# Antibody recognition of a STAS domain-containing protein from Methanosphaera

## The chemical problem at the site

The target is a STAS domain-containing protein from Methanosphaera. Every structure and every effect on binding described here was computed, and none was measured.

Target sequence: MVKELEVVNIIPRILSIGEIAKELFKEINKISDNEIILNFKGVEYMCVSFAQEYGHQKKLSKKKITETNISKENENLLNLSKNLYIY

Starting antibody, heavy and light variable domains: VH: EVQLLESGGDLIQPGGSLRLSCAASGVTISSSYMSWVRQAPGKGLEWVSIIMLRGKTNYADSVKGRFTISRDNSKNTLYLQMHSLRAEDTAVYYCARLIYDGNKGVWGKGTTVTVSS VL: DIVMTQSPSFLSASVGDRVTITCRASQGIFDDLAWYQQKPGKAPKLLIQAASKLASGVPSRFSGSGSGTEFTLTISSLQPEDFATYYCQQVSLSTSTFGQGTKVEIK

Structure prediction before any mutation:
């Protein structure tokens, strides 16, 4: 089954440290559904550290994760960060 | 508007115990990363403890085992329970929201703890 | 633990001056850095989060830059109300650390 989550119900609107991505994926991993839609509506800001950790956690996840309602700026940041993990 | 108001600071002897409170308004503390930060007289800021959105806690090494952060969501209040107090715990204690969610006023005014014979 | 070192510890400047404060982390911290202003007898106030994101209500003369181990807070035109002590913080959900502070005096 597919589950949709609004990320601002789980994490702050201003994503200002990478550890927030770890907290997000702890909640995702509790969900039994194999397909997760993460709705980024209301996210105002995403720092580089968050984007890098998000990409790392997404690669580790066994779930199919699809993002919706991401600003172009934040989508570009996620794309630039998904293949790089320096931390 | 977000407001944080600390209370419970006092003069206490070494080895004593105190419980600090932080009453919050304009923010739900269970949806924020809440922390305690202290400042000894004439010194800089020192992080003390944090409680995360799902209730996990972390502490500075200097207070680990002696201090406990907690919250009461029904009262929208953050606590710091302090035991085995030492002279070096003398400070102004602030509660603070570590991660801003676009709002102002994320530090309280502080409450003073003095540990002295 | 990560040590945060500010430079200078103290500076004196005139109204209108451009002021630069630096903060060095002993290890890479990405952009997980905040800047605070503290006036005597008052609680600290957040100026910058995520190294460069200006907090709500903070004047645009304040700016932050840097990533990794080197960070800068800049005040483009110092005002009389900017007399304060400034702190950087490595922001974390585990052990977090502050720099020792930079006191800015208005000449």

Residues are numbered sequentially along each chain as shown, not by an antibody numbering scheme.

The site posed a mixed problem. Target residues P12, I14, I17 and Y45 offered nonpolar surface, while E19, E23 and E27 brought negative charge and K26 a positive one. Between them lay exposed backbone, at R13, G18, V48 and S49, that could form hydrogen bonds. A binder therefore had to bury greasy side chains without stranding polar groups.

In the starting model, the heavy chain placed Y33 on target P12, I99 on P12 and I17, and R54 in a salt bridge with E27. Heavy K56 sat near target K26, a pairing of like charges. The light chain covered the rest: D31 and D32 bonded to target backbone, L93 and V91 lay on I17, and K53 and A50 lay on Y45.

## Around target I17 and E19

The first round made the change L93W in light-chain CDR-L3. L93 had packed against target I17 and E19, and its backbone had formed a hydrogen bond with E19. The change was predicted to be severely damaging, and the parent stayed in place. The model gave no trustworthy placement for W93, so no new contacts can be described. A likely reason is that the large, flat indole did not match a space that had held leucine.

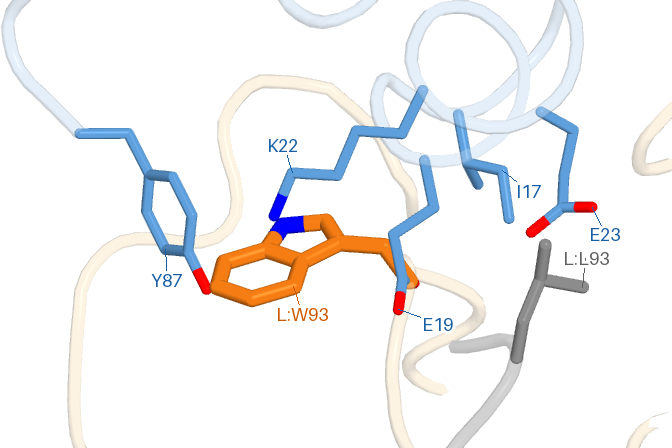
Light L93W, laid onto the earlier design's pose, with the old side chain in gray, the new one in orange, and target residues including I17 and E19 in blue. The close-ups each come from a single predicted structure, whose polar contacts are dashed; the text follows the consensus of the predictions, so the two can differ.

The next round turned to the heavy chain and made Y33F in CDR-H1, where Y33 had packed on target P12. This removed one hydroxyl group and kept the aromatic ring. The modelled interface deteriorated sharply, and the change was dropped. No reliable pose emerged for F33. The contacts do not explain so large an effect, since the tyrosine had shown packing but no hydrogen bond to the target.

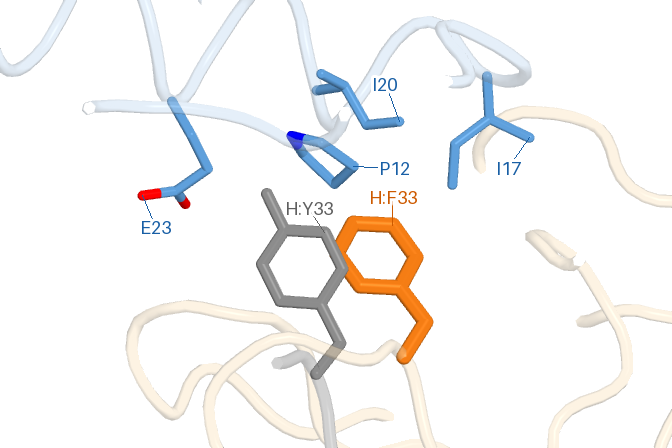
Heavy Y33F, with target residues P12, I17, I20 and E23.

The third round made D32K in light CDR-L1. D32 had packed on target I17, and its side chain had made hydrogen bonds to the backbone of G18 and to S49. The change was expected to hurt badly, so D32 was retained. The position of K32 could not be modelled with confidence. Lysine reverses the charge and is longer than aspartate, so it probably could not replace those two hydrogen bonds.

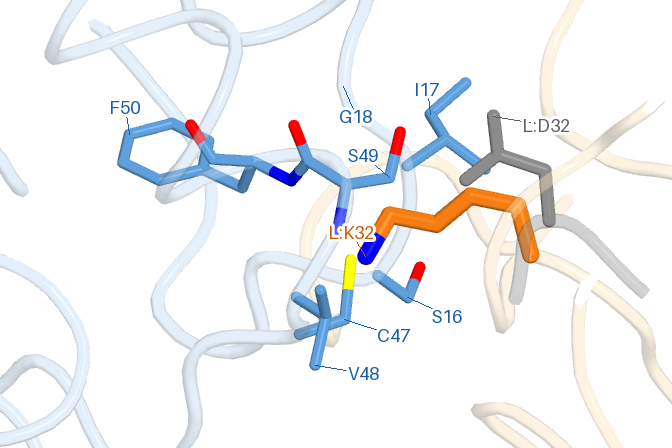
Light D32K, laid onto the earlier design's pose, with target residues including I17, G18 and S49.

The following round returned to light position 93 with L93F, again replacing the leucine that packed on target I17 and E19 and bonded to E19 through its backbone. The predicted effect was strongly negative, and the parent was kept. F93, like W93, had no dependable placement. Phenylalanine is nonpolar, so greasiness alone was evidently not enough; the flat ring probably suited this space less well than leucine's shape.

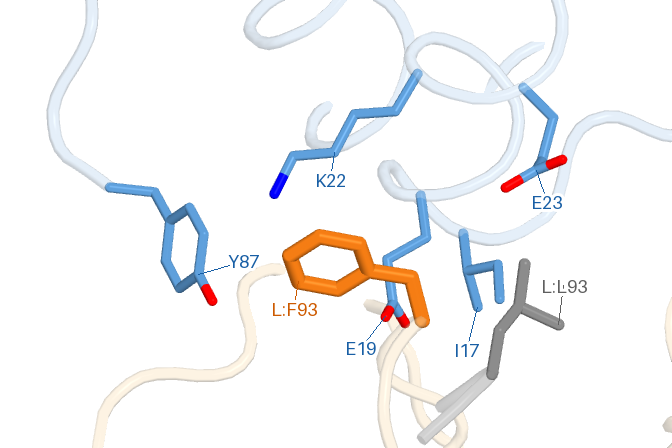
Light L93F, laid onto the earlier design's pose, with target residues including I17 and E19.

## The light chain beside target Y45

Two changes were made together in the next round: heavy G102P in CDR-H3 and light K53I in CDR-L2. G102 had made only marginal contact with target I14, whereas K53 had packed on Y45. The pair was predicted to be severely damaging and was not carried forward. Neither new residue could be placed reliably. Proline stiffens a backbone that glycine leaves flexible, which may have disturbed the loop, but the round cannot divide the blame between the two changes.

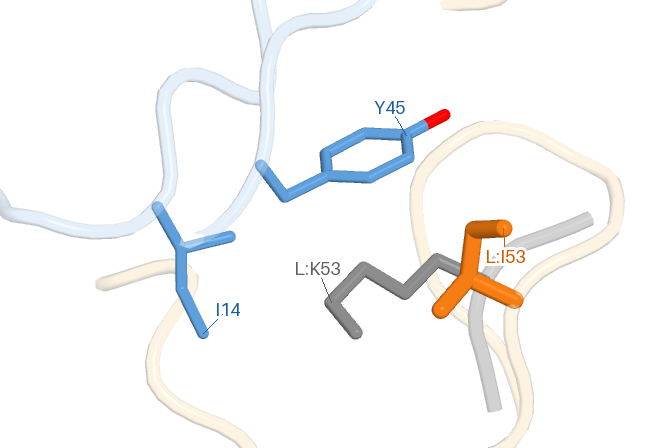
Light K53I, laid onto the earlier design's pose, with target residues I14 and Y45.

The next round changed light K53 again, this time as K53F plus S94T. K53 had packed on target Y45, and S94 had lain at the fringe of E19. Together the changes were predicted to be advantageous, and the double variant became the parent. F53 still packed on Y45 and now reached I14 as well, while T94 remained marginal to E19. An aromatic, uncharged side chain plausibly suits the nonpolar surface of I14 and Y45 better than lysine, although the gain belongs to the pair.

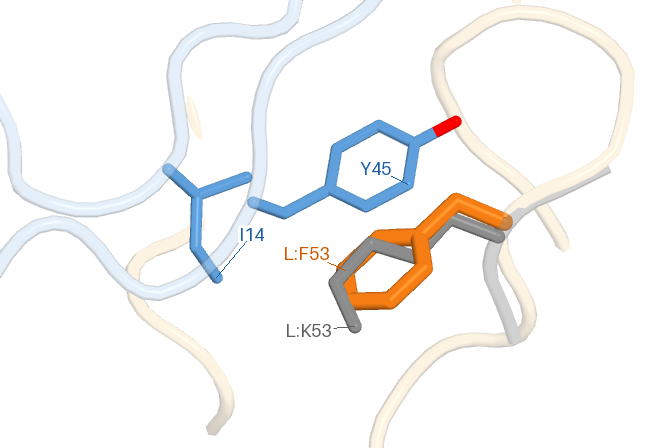
Light K53F, with target residues I14 and Y45.

From that parent, the next round made light F53M plus V91L. F53 had packed on target I14 and Y45, and V91 on I17. The modelled interface deteriorated, and F53 and V91 were kept. The contacts hardly account for this: M53 still touched I14 and Y45, L91 still touched I17, and heavy Y33 even gained packing on I20. Loss of the aromatic ring beside Y45 is one possible cause, but the V91L change could equally have contributed.

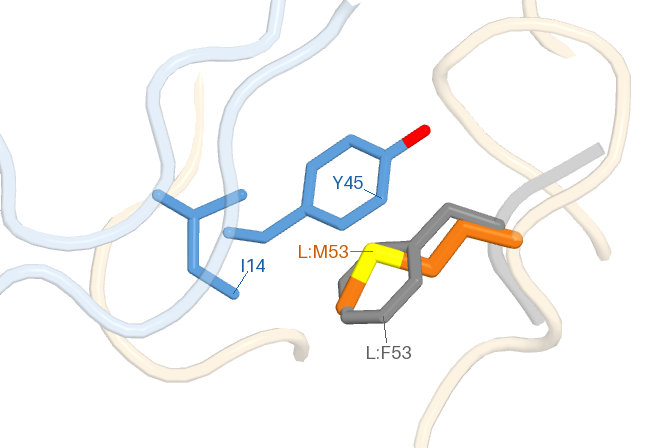
Light F53M, with target residues I14 and Y45.

## Heavy-chain loops and light L93

Heavy R54L, in CDR-H2, came next. R54 had packed on target E27 and formed a salt bridge with it. The change was predicted to be tolerated, with binding essentially level, and so the parent was left unchanged. L54 kept some packing on E27 but could not keep the salt bridge. Nearby, heavy M52 gained packing on E23, L53 gained packing on I11, and K56 formed a salt bridge with E23. These new contacts may have offset the lost charge pair.

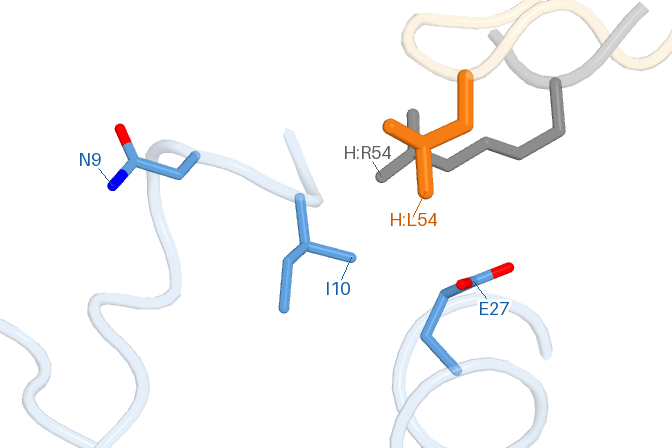
Heavy R54L, with target residues N9, I10 and E27.

The next round made heavy I99Y in CDR-H3. In the parent, I99 packed on target P12, I17 and I20, an entirely nonpolar set of neighbors. The change was predicted to be highly damaging, and I99 stayed. Y99 could not be positioned with any confidence. Tyrosine is both larger than isoleucine and more polar, a likely mismatch for a side chain surrounded by P12, I17 and I20.

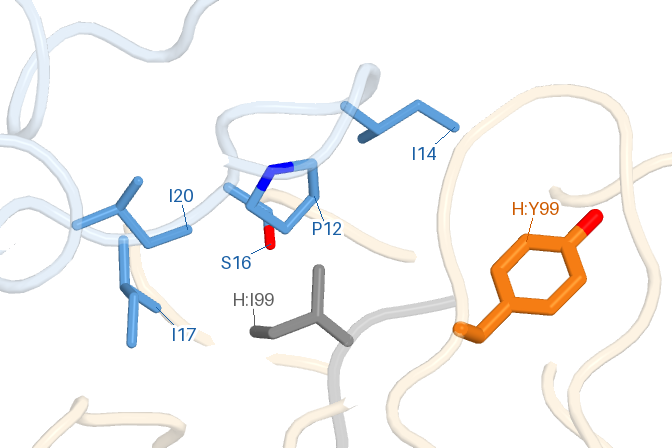
Heavy I99Y, laid onto the earlier design's pose, with target residues including P12, I17 and I20.

Light position 93 was then tested with L93I. The leucine still packed on target I17 and E19, with its backbone hydrogen bond to E19. The change was expected to hurt greatly and was not adopted. The pose of I93 was unreliable. Isoleucine has the same size and greasiness as leucine but branches closer to the backbone, so the side chain's shape, rather than its bulk alone, probably matters here.

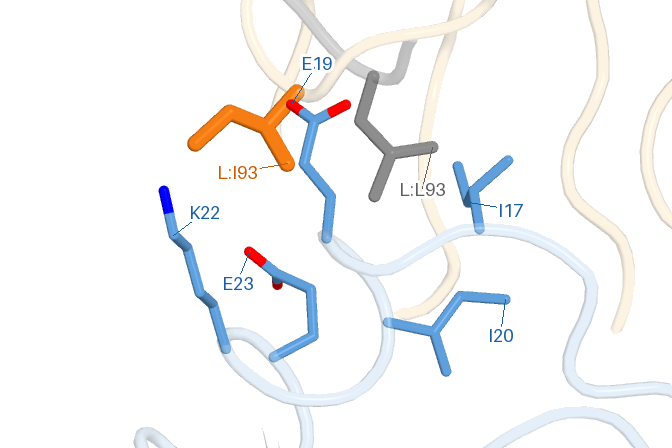
Light L93I, laid onto the earlier design's pose, with target residues including I17, E19 and I20.

## CDR-L1 and CDR-H2 at the edges of the site

The next round made light F30L in CDR-L1, where F30 had packed on target S49 and Y87. The modelled interface improved by a large margin, and F30L joined the parent. L30 kept its packing on S49 and exchanged Y87 for Q52. On the heavy chain, Y100 gained packing on I14 while D101 lost its packing on R13. The smaller, nonaromatic side chain may have settled better beside S49 and Q52, but these modest shifts do not fully explain so large a gain.

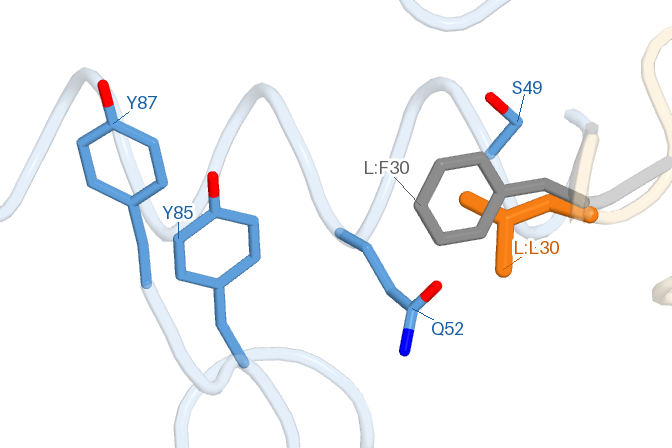
Light F30L, with target residues S49, Q52, Y85 and Y87.

Heavy L53I and light S92T were then introduced together. Heavy L53 had only grazed target I10, I11 and P12, whereas light S92 had made a hydrogen bond to E19. The predicted effect was strongly negative, and both changes were left behind. I53 looked much like L53, but T92 lost the hydrogen bond and retained only marginal contact with I17 and E19. That lost bond is the clearest candidate, perhaps because threonine is bulkier than serine, though the pairing leaves the matter open.

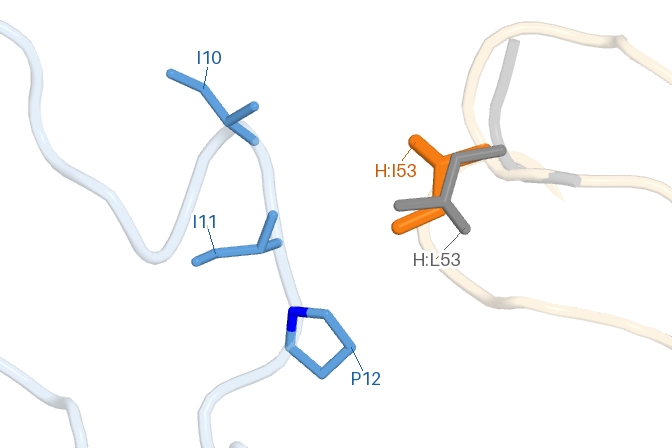
Heavy L53I, with target residues I10, I11 and P12.

Next came heavy M52W in CDR-H2. M52 had been only marginally in contact with target E23. The change was predicted to be very damaging, and the methionine was retained. W52 found no lasting contact with the target, light L30 lost its packing on Q52, and heavy D101 regained packing on R13. Tryptophan's much greater bulk probably disturbed its surroundings without earning a contact of its own.

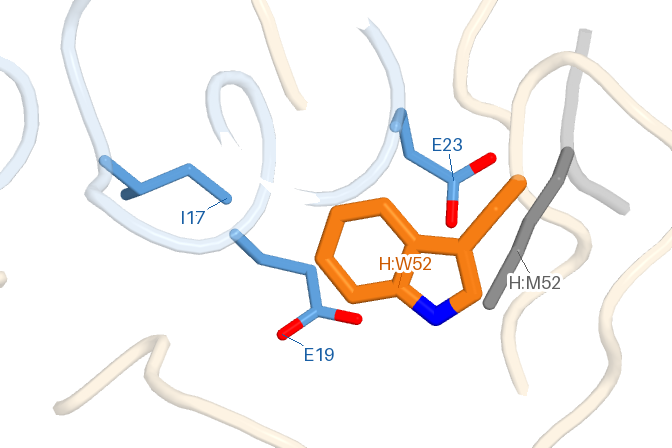
Heavy M52W, with target residues I17, E19 and E23.

Heavy G102Q was next combined with light D31N. G102 had been marginal to target I14. D31 had packed on C47 and V48, and its side chain had made hydrogen bonds to the backbone of V48 and S49. The modelled interface worsened, and neither change was kept. Q102 remained marginal. N31 kept only a hydrogen bond from its own backbone to S49, while heavy Y100 lost I14 and light L30 lost Q52. The lost packing at position 31 may have contributed, but the two changes were not separated.

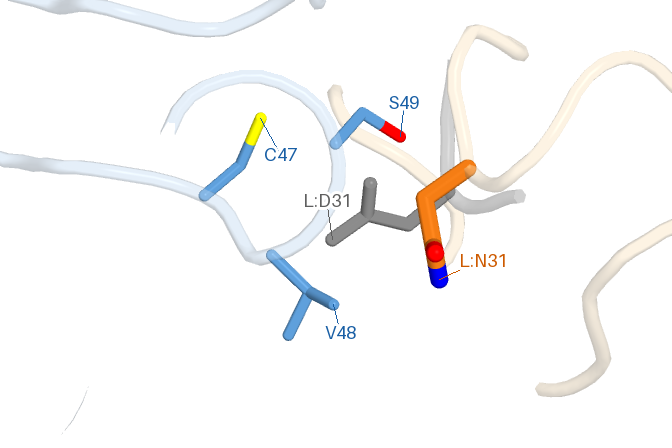
Light D31N, with target residues C47, V48 and S49.

The same loop was altered again with light L30Q plus D31M. L30 had packed on target S49 and Q52, and D31 had held C47, V48 and the nearby backbone as before. The pair was expected to be badly damaging, and the parent stood. Q30 retained only marginal contact, and M31 kept just a backbone hydrogen bond to S49. Heavy I99 lost I17 and I20, and light Q49 lost its packing on S16. Heavy L53 gained I10 and I11, and K56 gained a salt bridge with E23, but these did not compensate. Replacing nonpolar L30 with polar glutamine may have weakened the packing, though D31M is an equally open explanation.

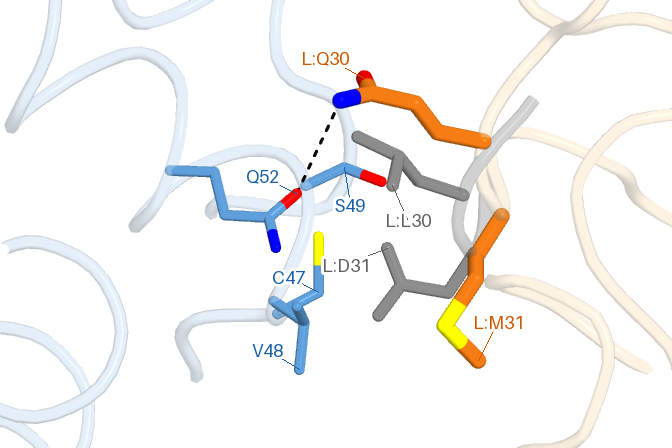
Light L30Q plus D31M, with target residues C47, V48, S49 and Q52.

## Heavy position 53 and the light-chain border

Heavy L53V and light T95S formed the next pair. L53 had been marginal to target I10, I11 and P12, and T95 had made no steady contact. The combination was predicted to help, and it became the parent. Neither new side chain touched the target steadily. Instead, heavy R54 moved its packing from E27 to E23 and K26, giving up its salt bridge with E27; light L93 gained packing on E23; and heavy K56 was no longer close to K26. Smaller valine may have given R54 room to shift, but the contacts do not settle which change mattered.

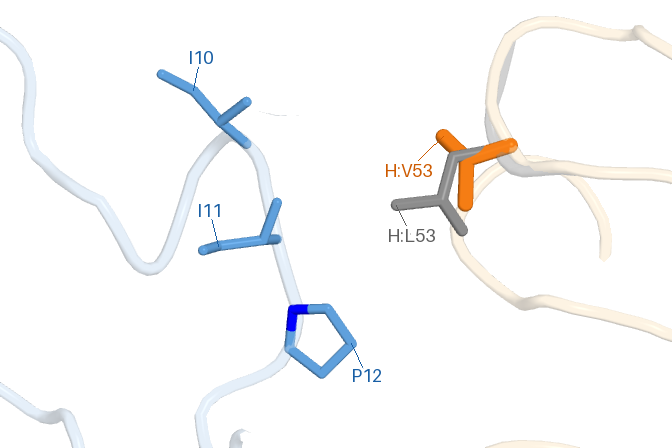
Heavy L53V, with target residues I10, I11 and P12.

Light D31V plus Q49M followed. D31 had packed on target C47 and V48 and had made side-chain hydrogen bonds to the backbone of V48 and S49; Q49 had packed on S16 and formed a hydrogen bond with it. The predicted effect was neutral, so the parent was not replaced. V31 kept its packing and a backbone hydrogen bond to S49, and M49 kept its packing on S16. Light A50 gained Y45. The retained nonpolar packing probably offset the lost polar contacts.

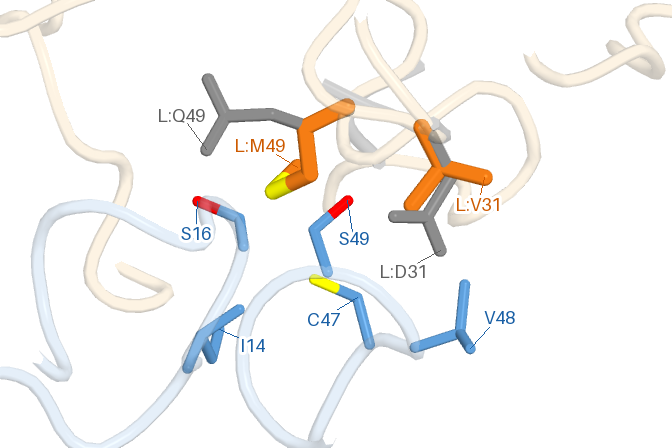
Light D31V plus Q49M, with target residues including S16, C47, V48 and S49.

## The final design

The best design overall was the parent containing heavy L53V and light F30L, K53F, S94T and T95S. It was predicted to bind far better than the starting antibody, with a confidently modelled interface. In that model, heavy R54 formed a salt bridge with target E23, though it also lay close to like-charged K26, and light T94 made a hydrogen bond to E19.

Final antibody, heavy and light variable domains: VH: EVQLLESGGDLIQPGGSLRLSCAASGVTISSSYMSWVRQAPGKGLEWVSIIMVRGKTNYADSVKGRFTISRDNSKNTLYLQMHSLRAEDTAVYYCARLIYDGNKGVWGKGTTVTVSS VL: DIVMTQSPSFLSASVGDRVTITCRASQGILDDLAWYQQKPGKAPKLLIQAASFLASGVPSRFSGSGSGTEFTLTISSLQPEDFATYYCQQVSLTSSTFGQGTKVEIK

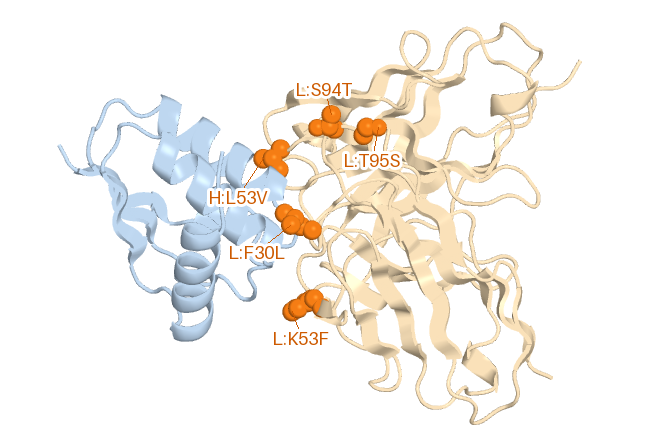
The whole final complex, with the target in pale blue, the binder in pale orange, and the side chains that differ from the start as orange spheres.

## What this target wants from a binder

The predictions favor a nonpolar core around target P12, I14 and I17, bordered by well-placed polar groups. Light L93 was the most exacting position: tryptophan, phenylalanine and isoleucine all failed there, so leucine's particular shape is favored over mere greasiness. Heavy I99 is best left as a compact nonpolar residue, since tyrosine failed. Heavy Y33 should keep its hydroxyl, although the contacts do not show why.

Beside Y45 and I14, an aromatic residue at light 53 is favored, with the reservation that every change there came with a partner. At light 30, leucine was clearly preferred to phenylalanine, and glutamine appeared only in a failed pair.

Among the polar positions, light D32 should stay a short acid, because lysine failed there. Light S92 is best kept for its hydrogen bond to E19, though its replacement was tested only in a pair. Light 31 seems to need packing on C47 and V48: asparagine and methionine lost it in pairs that fared worse, while valine kept it in a pair that held level. Heavy 54 was more forgiving, accepting leucine in place of arginine.

The predictions advise against tryptophan at heavy 52, and they give no support for proline or glutamine at heavy 102, where each was tried only alongside another change. At heavy 53, valine accompanied a gain and isoleucine a loss, but neither was tested alone.